A helical minibinder against a bL12 family ribosomal protein

The starting design is an 88-residue minibinder that lays its first and third helices against a largely helical, lysine-rich patch of the bL12 family ribosomal protein from Candidatus Hodgkinia cicadicola. All structures and outcomes here are computed rather than measured, and real binding may differ.

Target sequence: MIIGLRVTELMELIKLLELTWNTDTKVQTDQNHHVDLVNNKRYNVRLISIGKNKINVIKEIKNLLNIGLKESKDFIEVLPKMIKEQIERHEADTIKKKFELLDATIEIL

Starting design: SYSPEEQAEMDAGLDAANEIMVKFQKIIEENPNLTEKEMERLMTKHSKKLAKELEKIFKLGKTASFKRELFEMVLDLMRETIAEALSQ

Predicted starting complex, target first:
């Protein structure tokens, strides 16, 4: 006897696939190549150092984490520290590029 | 949970704060190897100019609590900059 999925469980699986696929579908004109196209590996992004652009880094942390100004300043006073956990590679690369433009150092794990 | 107007106000305030810190950092860098008393004199010398720059934060928006937080953050960063310079 095969135990099948309930309809509601199947609909949730479809929703999860659609969210993942919409991300890839939205960037179908990607001129870059990526070798991890079948890889569902999740990555962690860690802020190592912030350089001299403290306020601009605070601004990016505030916007990225959607937290208050004081929390963002407190965040950068204790480094190295995890910014994001369990995200897709493209999101991690985007974060890394944004912070490196501010002379901050980012590690993707 | 900020409105688009509040977000624009915050961005403008942070940009103004960055301009203030760039100017402040330059003052510190141009005056190396100060004693604590000499640093107090330097800060007093620049106090009117720095106050005028800080007033720009109060002119950028309507959200009093954010402006207070931003002002406090800038003062904290200035204190840290001074402490680092004095430890040389």
């Amino acid at each position: 006897m095969i135990i099948g999925l309930r309809v509601t469980e199947l609909m949730e699986l479809i929703k999860l696939l659609e969210l993942t696929w919409n991300t890839d579908t939205k960037v179908q004109t990607d001129q870059n190549h990526h070798v991890d196209l079948v890889n569902n590996k999740r990555y962690n992004v860690r802020l190592i150092s912030i350089g001299k652009n403290k306020i601009n880094v605070i601004k990016e942390i505030k916007n990225l984490l959607n937290i208050g100004l004081k929390e963002s300043k407190d965040f950068i006073e204790v480094l190295p520290k995890m910014i994001k956990e369990q995200i897709e590679r493209h999101e991690a690369d985007t974060i890394k590029k944004k912070f490196e433009l501010l002379d901050a150092t980012i590690e993707i794990l | 949970s900020y409105s688009p107007e509040e977000q624009a106000e915050m961005d403008a305030g942070l940009d103004a704060a960055n301009e203030i810190m760039v100017k402040f950092q330059k003052i510190i860098e141009e005056n190396p190897n100060l004693t604590e008393k000499e640093m107090e004199r330097l800060m007093t010398k620049h106090s009117k100019k720095l106050a005028k720059e800080l007033e720009k934060i109060f002119k950028l928006g309507k959200t009093a609590s954010f402006k207070r937080e931003l002002f406090e953050m800038v003062l904290d960063l200035m204190r840290e900059t001074i402490a680092e310079a004095l430890s040389q």

On the binder's first helix, Leu14 and Met21 rest against target Ile55. On the third, Phe66 and Leu70 cover target Leu69, Leu77 meets target Ile55 and Lys73, and Met73 reaches across target Ile55, Ile58, Leu69 and Lys73. Polar contacts surround this hydrophobic centre. Binder Gln7 hydrogen bonds to target Asn63, while salt bridges join binder Asp15 to target Lys59, binder Glu29 to target Lys52, and binder Glu80 to target Lys54 and Lys73. Every substitution is made in the binder, on the running best, which at first is this design.

Trial 1 puts methionine in place of Phe66, on the third helix, and predicted binding is essentially unchanged. The ring's contact with target Leu69 disappears, and methionine finds no lasting partner. The binder also shifts, bringing its Met10 against target Lys62, which may offset the loss. The starting design remains the running best.

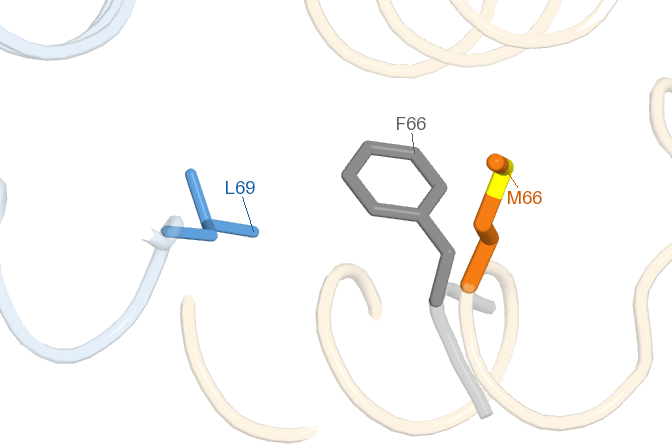
Methionine (orange) in place of binder Phe66 (gray), with target Leu69 (blue). These views use one predicted model apiece and draw its polar contacts as dashes; some don't hold up in repeat predictions, and the text doesn't count them.

Trial 2 puts alanine in place of Gly13, on the first helix, and predicted binding is much stronger. Neither residue keeps a contact with the target, but the binder settles differently: its Asn18 now lies against target Asn56, and its Gln7 loses the hydrogen bond to target Asn63. Alanine favors a helix far more than flexible glycine does, so the gain plausibly comes from a steadier first helix. Ala13 is carried forward.

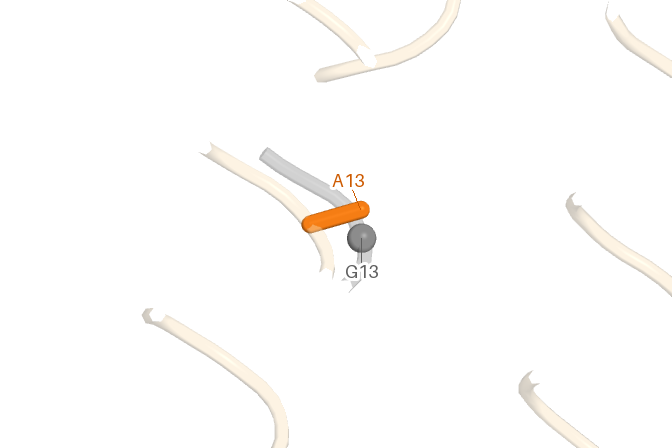
Alanine in place of binder Gly13, with no target residue near enough to show.

Trial 3 again puts methionine in place of Phe66, and the variant scores far below the running best. In the adjusted pose the ring lies against target Lys62 as well as Leu69, and methionine holds neither. Binder Met10 moves against both, and binder Asp11 pairs with target Lys62, without making up the difference. A substitution tolerated in one pose can thus be costly in another, here perhaps because the ring has taken on more work. Phe66 stays.

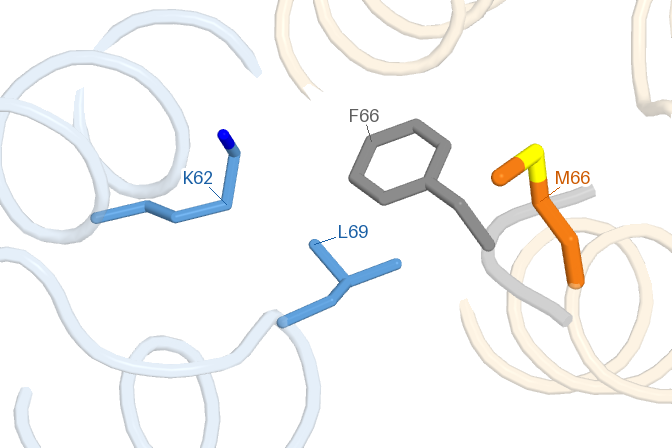
Methionine in place of binder Phe66, with target Lys62 and Leu69.

With aspartate in place of Glu80 in trial 4, computed binding holds about level. On the third helix, glutamate forms salt bridges with target Lys54 and Lys73 while lying near the like charge of target Glu77. The shorter aspartate loses the bridges and keeps the unfavorable neighbor, and binder Val74 gains a contact with target Ile55. The bridges may be worth little overall, as is common for charges exposed to water. The substitution is not kept.

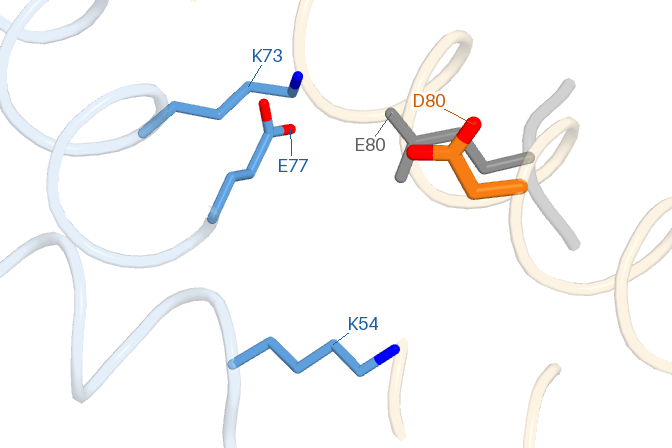
Aspartate in place of binder Glu80, with target Lys54, Lys73 and Glu77.

Trial 5 tries glutamine in place of Phe66, and predicted binding is greatly reduced. The polar side chain does not take over the ring's contacts with target Lys62 and Leu69, and binder Asn18 parts from target Asn56. New contacts from binder Met10 to target Lys62, and from binder Asp11 to target Lys62 and Asn63, do not compensate. Since nonpolar methionine also falls short in this background, the broad, rigid shape of the ring seems to matter. Phe66 is retained.

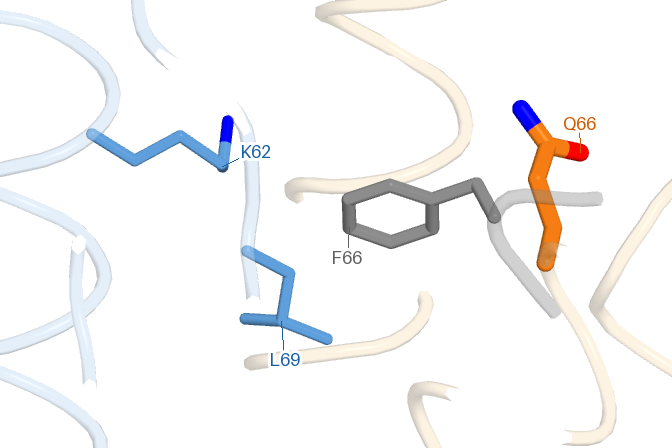
Glutamine in place of binder Phe66, with target Lys62 and Leu69.

Proline in place of Leu60, in trial 6, improves predicted binding. The position lies in a binder loop, and neither side chain has a stable contact with the target, so the contacts do not explain the result. Proline restricts the backbone and may help set the loop leading into the third helix. This variant becomes the running best.

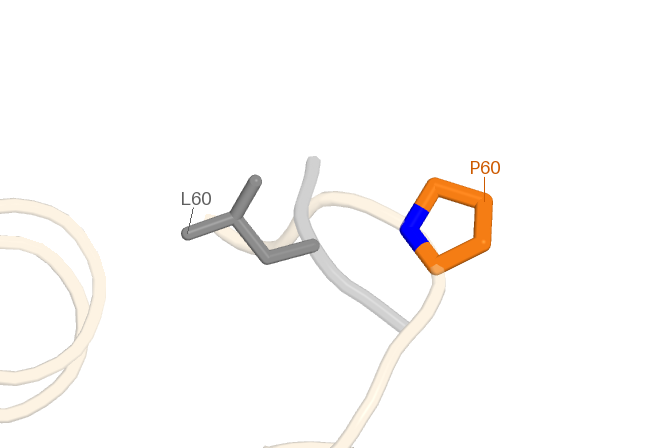
Proline in place of binder Leu60, with the old binder laid onto the new pose and no target residue near enough to show.

Trial 7 puts leucine in place of Phe58, and the variant scores about the same as the running best. This loop position engages the target neither before nor after, and one hydrophobic residue apparently serves as well as the other. Phe58 stays.

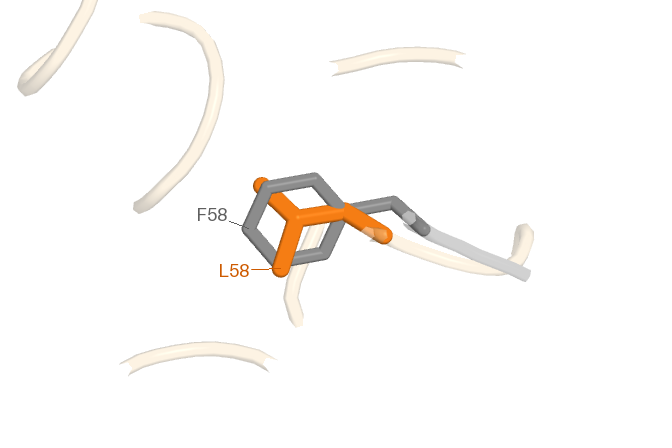
Leucine in place of binder Phe58, with no target residue near enough to show.

In trial 8, with asparagine in place of Val22, computed binding goes down. Valine, on the first helix, sits against Asn53 in a target loop, whereas asparagine only grazes it. The binder shifts and gives up other contacts present in the running best: its Ala17 leaves target Ile55, and its Asn18 loses both its packing and its hydrogen bond with target Asn53. The compact valine may help seat this stretch of helix, and it is retained.

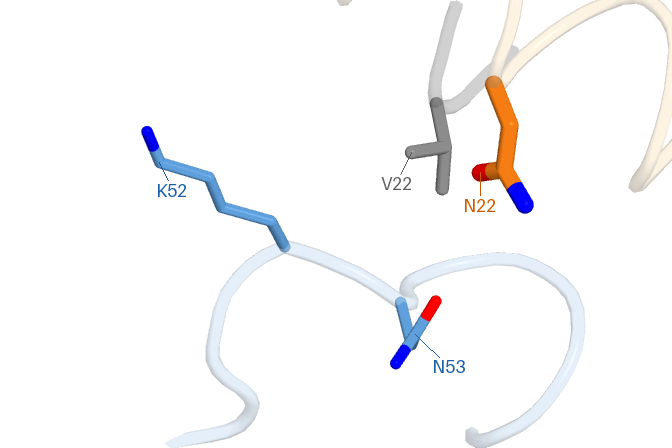
Asparagine in place of binder Val22, with target Lys52 and Asn53.

Trial 9 combines serine in place of Asp15, aspartate in place of Lys26, alanine in place of Ser65 and tyrosine in place of Phe71, and predicted binding is stronger. On the first helix, the salt bridge from position 15 to target Lys59 is lost, and serine only brushes target Asn56. Position 26, previously without a partner, reverses its charge and pairs with target Lys52. Positions 65 and 71, on the third helix, have no steady hold on the target in either form. The new salt bridge is a reasonable explanation, but no substitution can be credited alone. All four are carried forward.

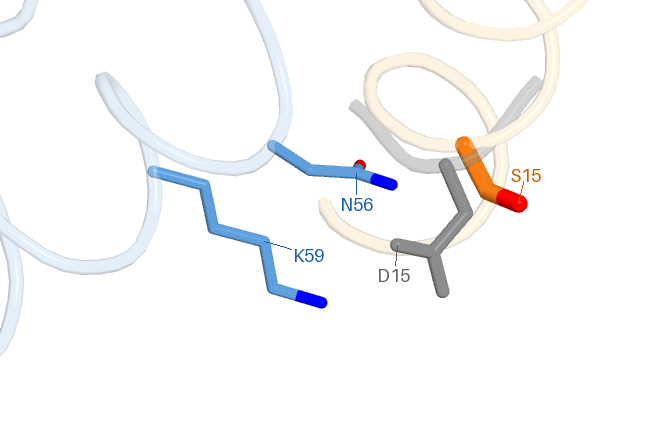
Serine in place of binder Asp15, with target Asn56 and Lys59.

Tryptophan in place of Met73, in trial 10, leaves predicted binding about where it was. The large ring touches the same central target residues as methionine: Ile55, Ile58, Leu69 and Lys73. Its neighbors on the third helix, Leu70, Val74 and Leu77, lose contact with target Leu69, Ile55 and Lys73 respectively. Meanwhile binder Leu14 meets target Ile55, and binder Asp11 and Ser15 hydrogen bond to target Asn63 and Lys59. The extra bulk appears to trade contacts between the helices, and it is not kept.

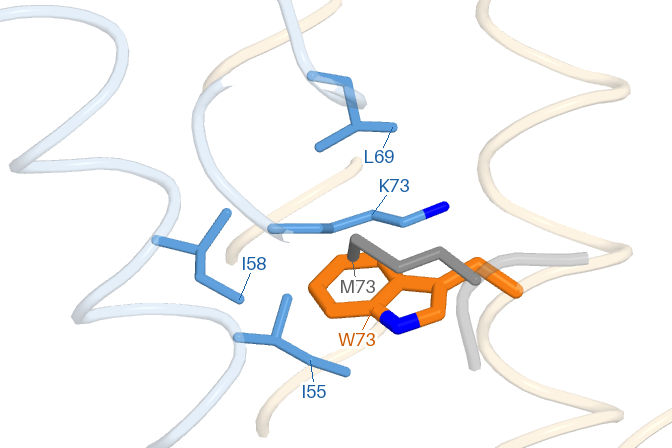
Tryptophan in place of binder Met73, with target Ile55, Ile58, Leu69 and Lys73.

Trial 11 puts methionine in place of Thr81, with no clear change in computed binding. From the third helix, the longer side chain reaches target Lys54, which threonine does not, and binder Gln25 comes against target Lys52. However, binder Val74 and Leu77 both let go of target Ile55. Gains at the edge seem to cancel against losses at the centre, and Thr81 stays.

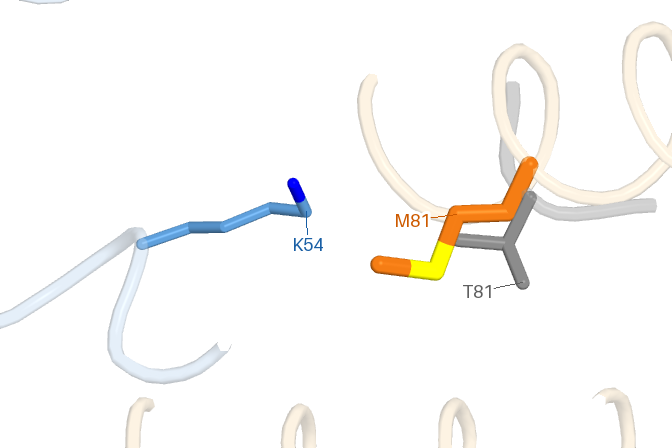
Methionine in place of binder Thr81, with target Lys54.

With phenylalanine in place of Leu70 in trial 12, predicted binding is weaker. The ring keeps leucine's contact with target Leu69 and extends to target Ile55, but Met73, a turn along the binder's third helix, loses its own contact with that isoleucine. The larger residue probably crowds a neighbor that already fits well. Leu70 is retained.

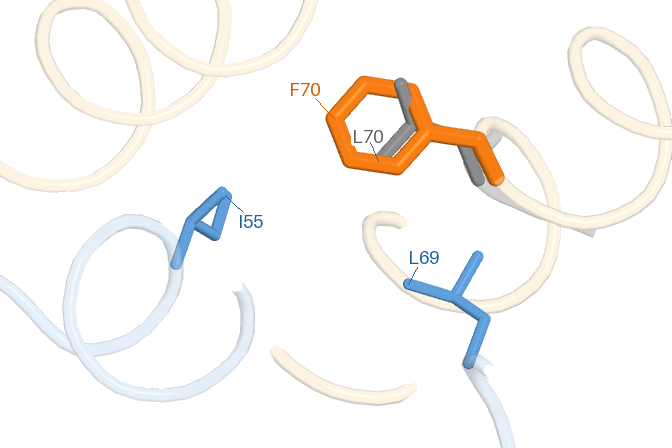
Phenylalanine in place of binder Leu70, with target Ile55 and Leu69.

Trial 13 puts glutamate in place of Asn18, and computed binding goes down sharply. In the running best, this first-helix asparagine nestles among target Asn53, Ile55 and Asn56, hydrogen bonding to Asn53 and to the backbone of the other two. Glutamate touches the same residues but keeps only the bond to the Ile55 backbone, and binder Ala17 and Val74 also come away from target Ile55. Asparagine's amide can both donate and accept hydrogen bonds, whereas the longer, charged glutamate can only accept, which likely suits this site at the start of a target helix less well. Asn18 stays.

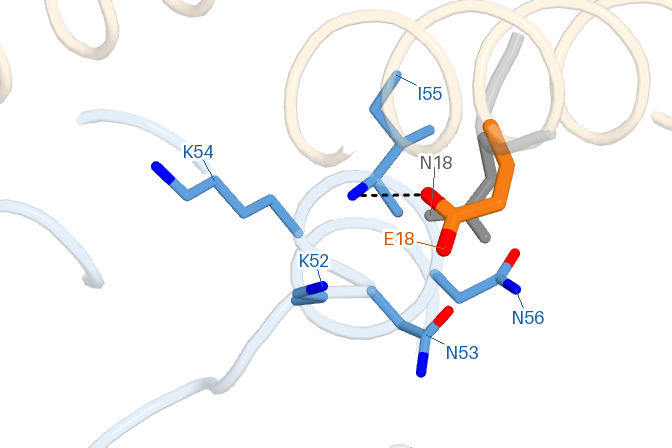
Glutamate in place of binder Asn18, with target Lys52, Asn53, Lys54, Ile55 and Asn56.

Trial 14 brings together glutamate in place of Asp11, glutamate in place of Asn18, leucine in place of Gln25 and histidine in place of Asp76, and the variant scores far below the running best. No reliable pose emerges, so its contacts cannot be described. Beforehand, binder Asp11 only skims target Lys59, binder Gln25 target Lys52 and Lys54, and binder Asp76 target Lys73. Glutamate at position 18 is very costly by itself and could account for the result, though the others may contribute. None is kept.

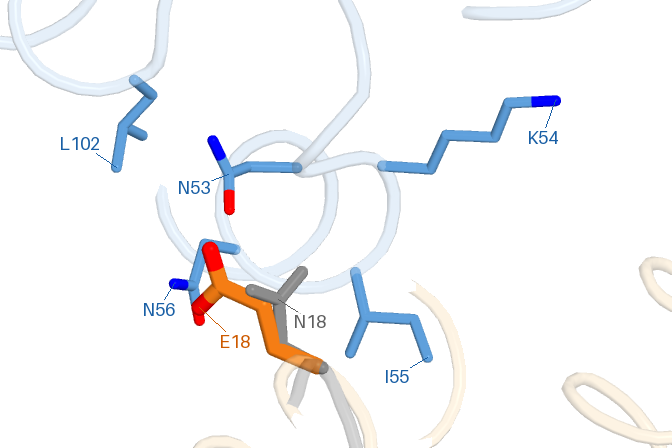
Glutamate in place of binder Asn18, with the variant laid onto the earlier design's pose beside target Asn53, Lys54, Ile55, Asn56 and Leu102.

In trial 15, phenylalanine in place of Leu77 leaves predicted binding roughly unchanged. The ring preserves this third-helix position's contacts with target Ile55 and Lys73 and adds target Lys54 and Ile58. Binder Leu14 also meets target Ile55 and binder Ser15 hydrogen bonds to target Lys59, but binder Glu80 loses its salt bridge to target Lys73. There seems to be room for a ring here without any net benefit, and Leu77 stays.

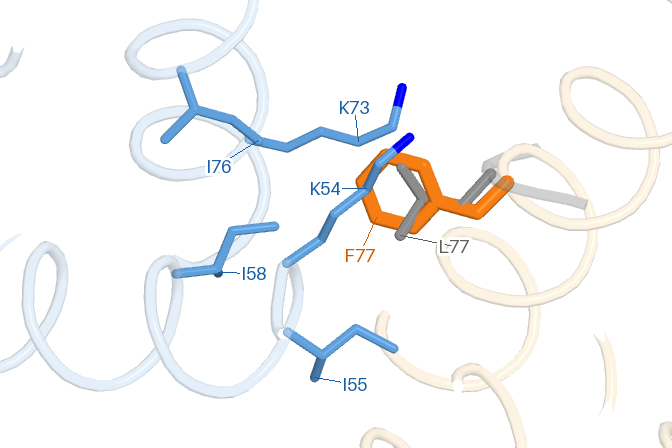
Phenylalanine in place of binder Leu77, with target Lys54, Ile55, Ile58, Lys73 and Ile76.

Trial 16 tries tyrosine in place of Asn18, and predicted binding is much weaker. Tyrosine leans on target Asn53 alone and makes none of asparagine's hydrogen bonds. Binder Ala17 leaves target Ile55, and a salt bridge gained between binder Glu80 and target Lys54 does not rescue the design. The ring is probably too large to approach the target backbone as the small amide does. The running best stands.

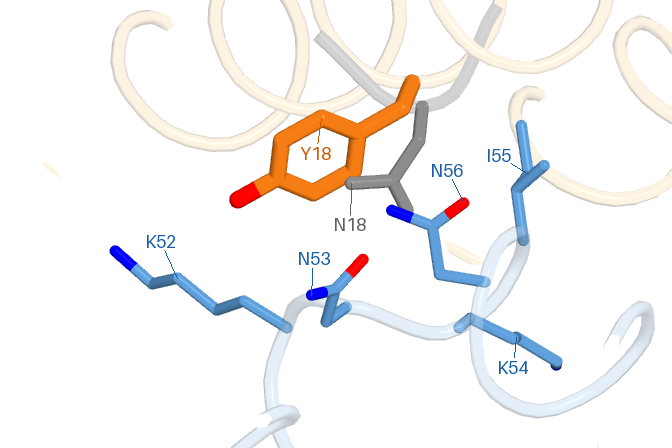
Tyrosine in place of binder Asn18, with target Lys52, Asn53, Lys54, Ile55 and Asn56.

Trial 17 combines serine in place of Asn18, glutamine in place of Glu29, glutamate in place of Met73 and tyrosine in place of Glu80, and predicted binding is greatly reduced. The variant cannot be placed on the target with confidence. It removes the amide that bonds to the target backbone, takes away acids paired with target Lys52 and Lys73, and puts a charge where methionine covers the hydrophobic centre. Any of these could hurt, and their shares cannot be separated. None is carried forward.

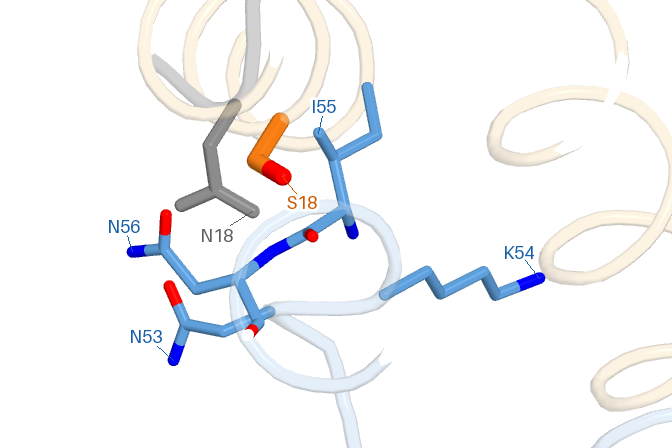
Serine in place of binder Asn18, with the variant laid onto the earlier design's pose beside target Asn53, Lys54, Ile55 and Asn56.

The best design overall is the one from trial 9, carrying Ala13, Ser15, Asp26, Pro60, Ala65 and Tyr71. Its predicted binding is far stronger than that of the starting design, and its interface is modelled with confidence.

Final design: SYSPEEQAEMDAALSAANEIMVKFQDIIEENPNLTEKEMERLMTKHSKKLAKELEKIFKPGKTAAFKRELYEMVLDLMRETIAEALSQ

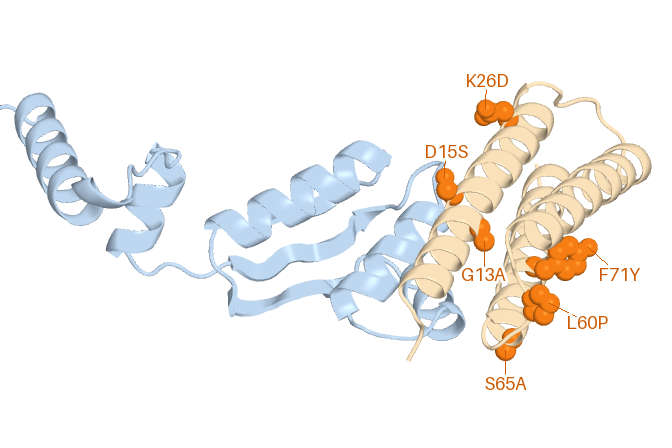
The whole final complex, with the target in pale blue, the binder in pale orange and the side chains that differ from the start as orange spheres.

Against this target, the predictions favor a hydrophobic surface over target Ile55, Ile58 and Leu69, next to a closely fitted polar anchor. Binder Ala17, Met21, Phe66, Leu70, Met73, Val74 and Leu77 supply the surface. Once Ala13 is present, position 66 does much better with its aromatic ring than with methionine or glutamine, while position 70 prefers leucine to phenylalanine. Larger side chains at binder positions 73, 77 and 81 are tolerated but bring no clear gain. The anchor is binder Asn18, whose small amide bonds to target Asn53 and the backbone of target Ile55 and Asn56, with the compact binder Val22 alongside.

At the rim, the favored design offers acids to the target's lysines, with binder Asp26 and Glu29 at target Lys52 and binder Glu80 at target Lys73, although that last bridge appears dispensable. Away from the interface, the predictions favor alanine at binder position 13 and proline at 60, probably because they steady the backbone. They argue against replacing the anchoring asparagine with a charged or bulky residue, putting polar amides at binder positions 22 and 66, and adding bulk that displaces a well-packed neighbor.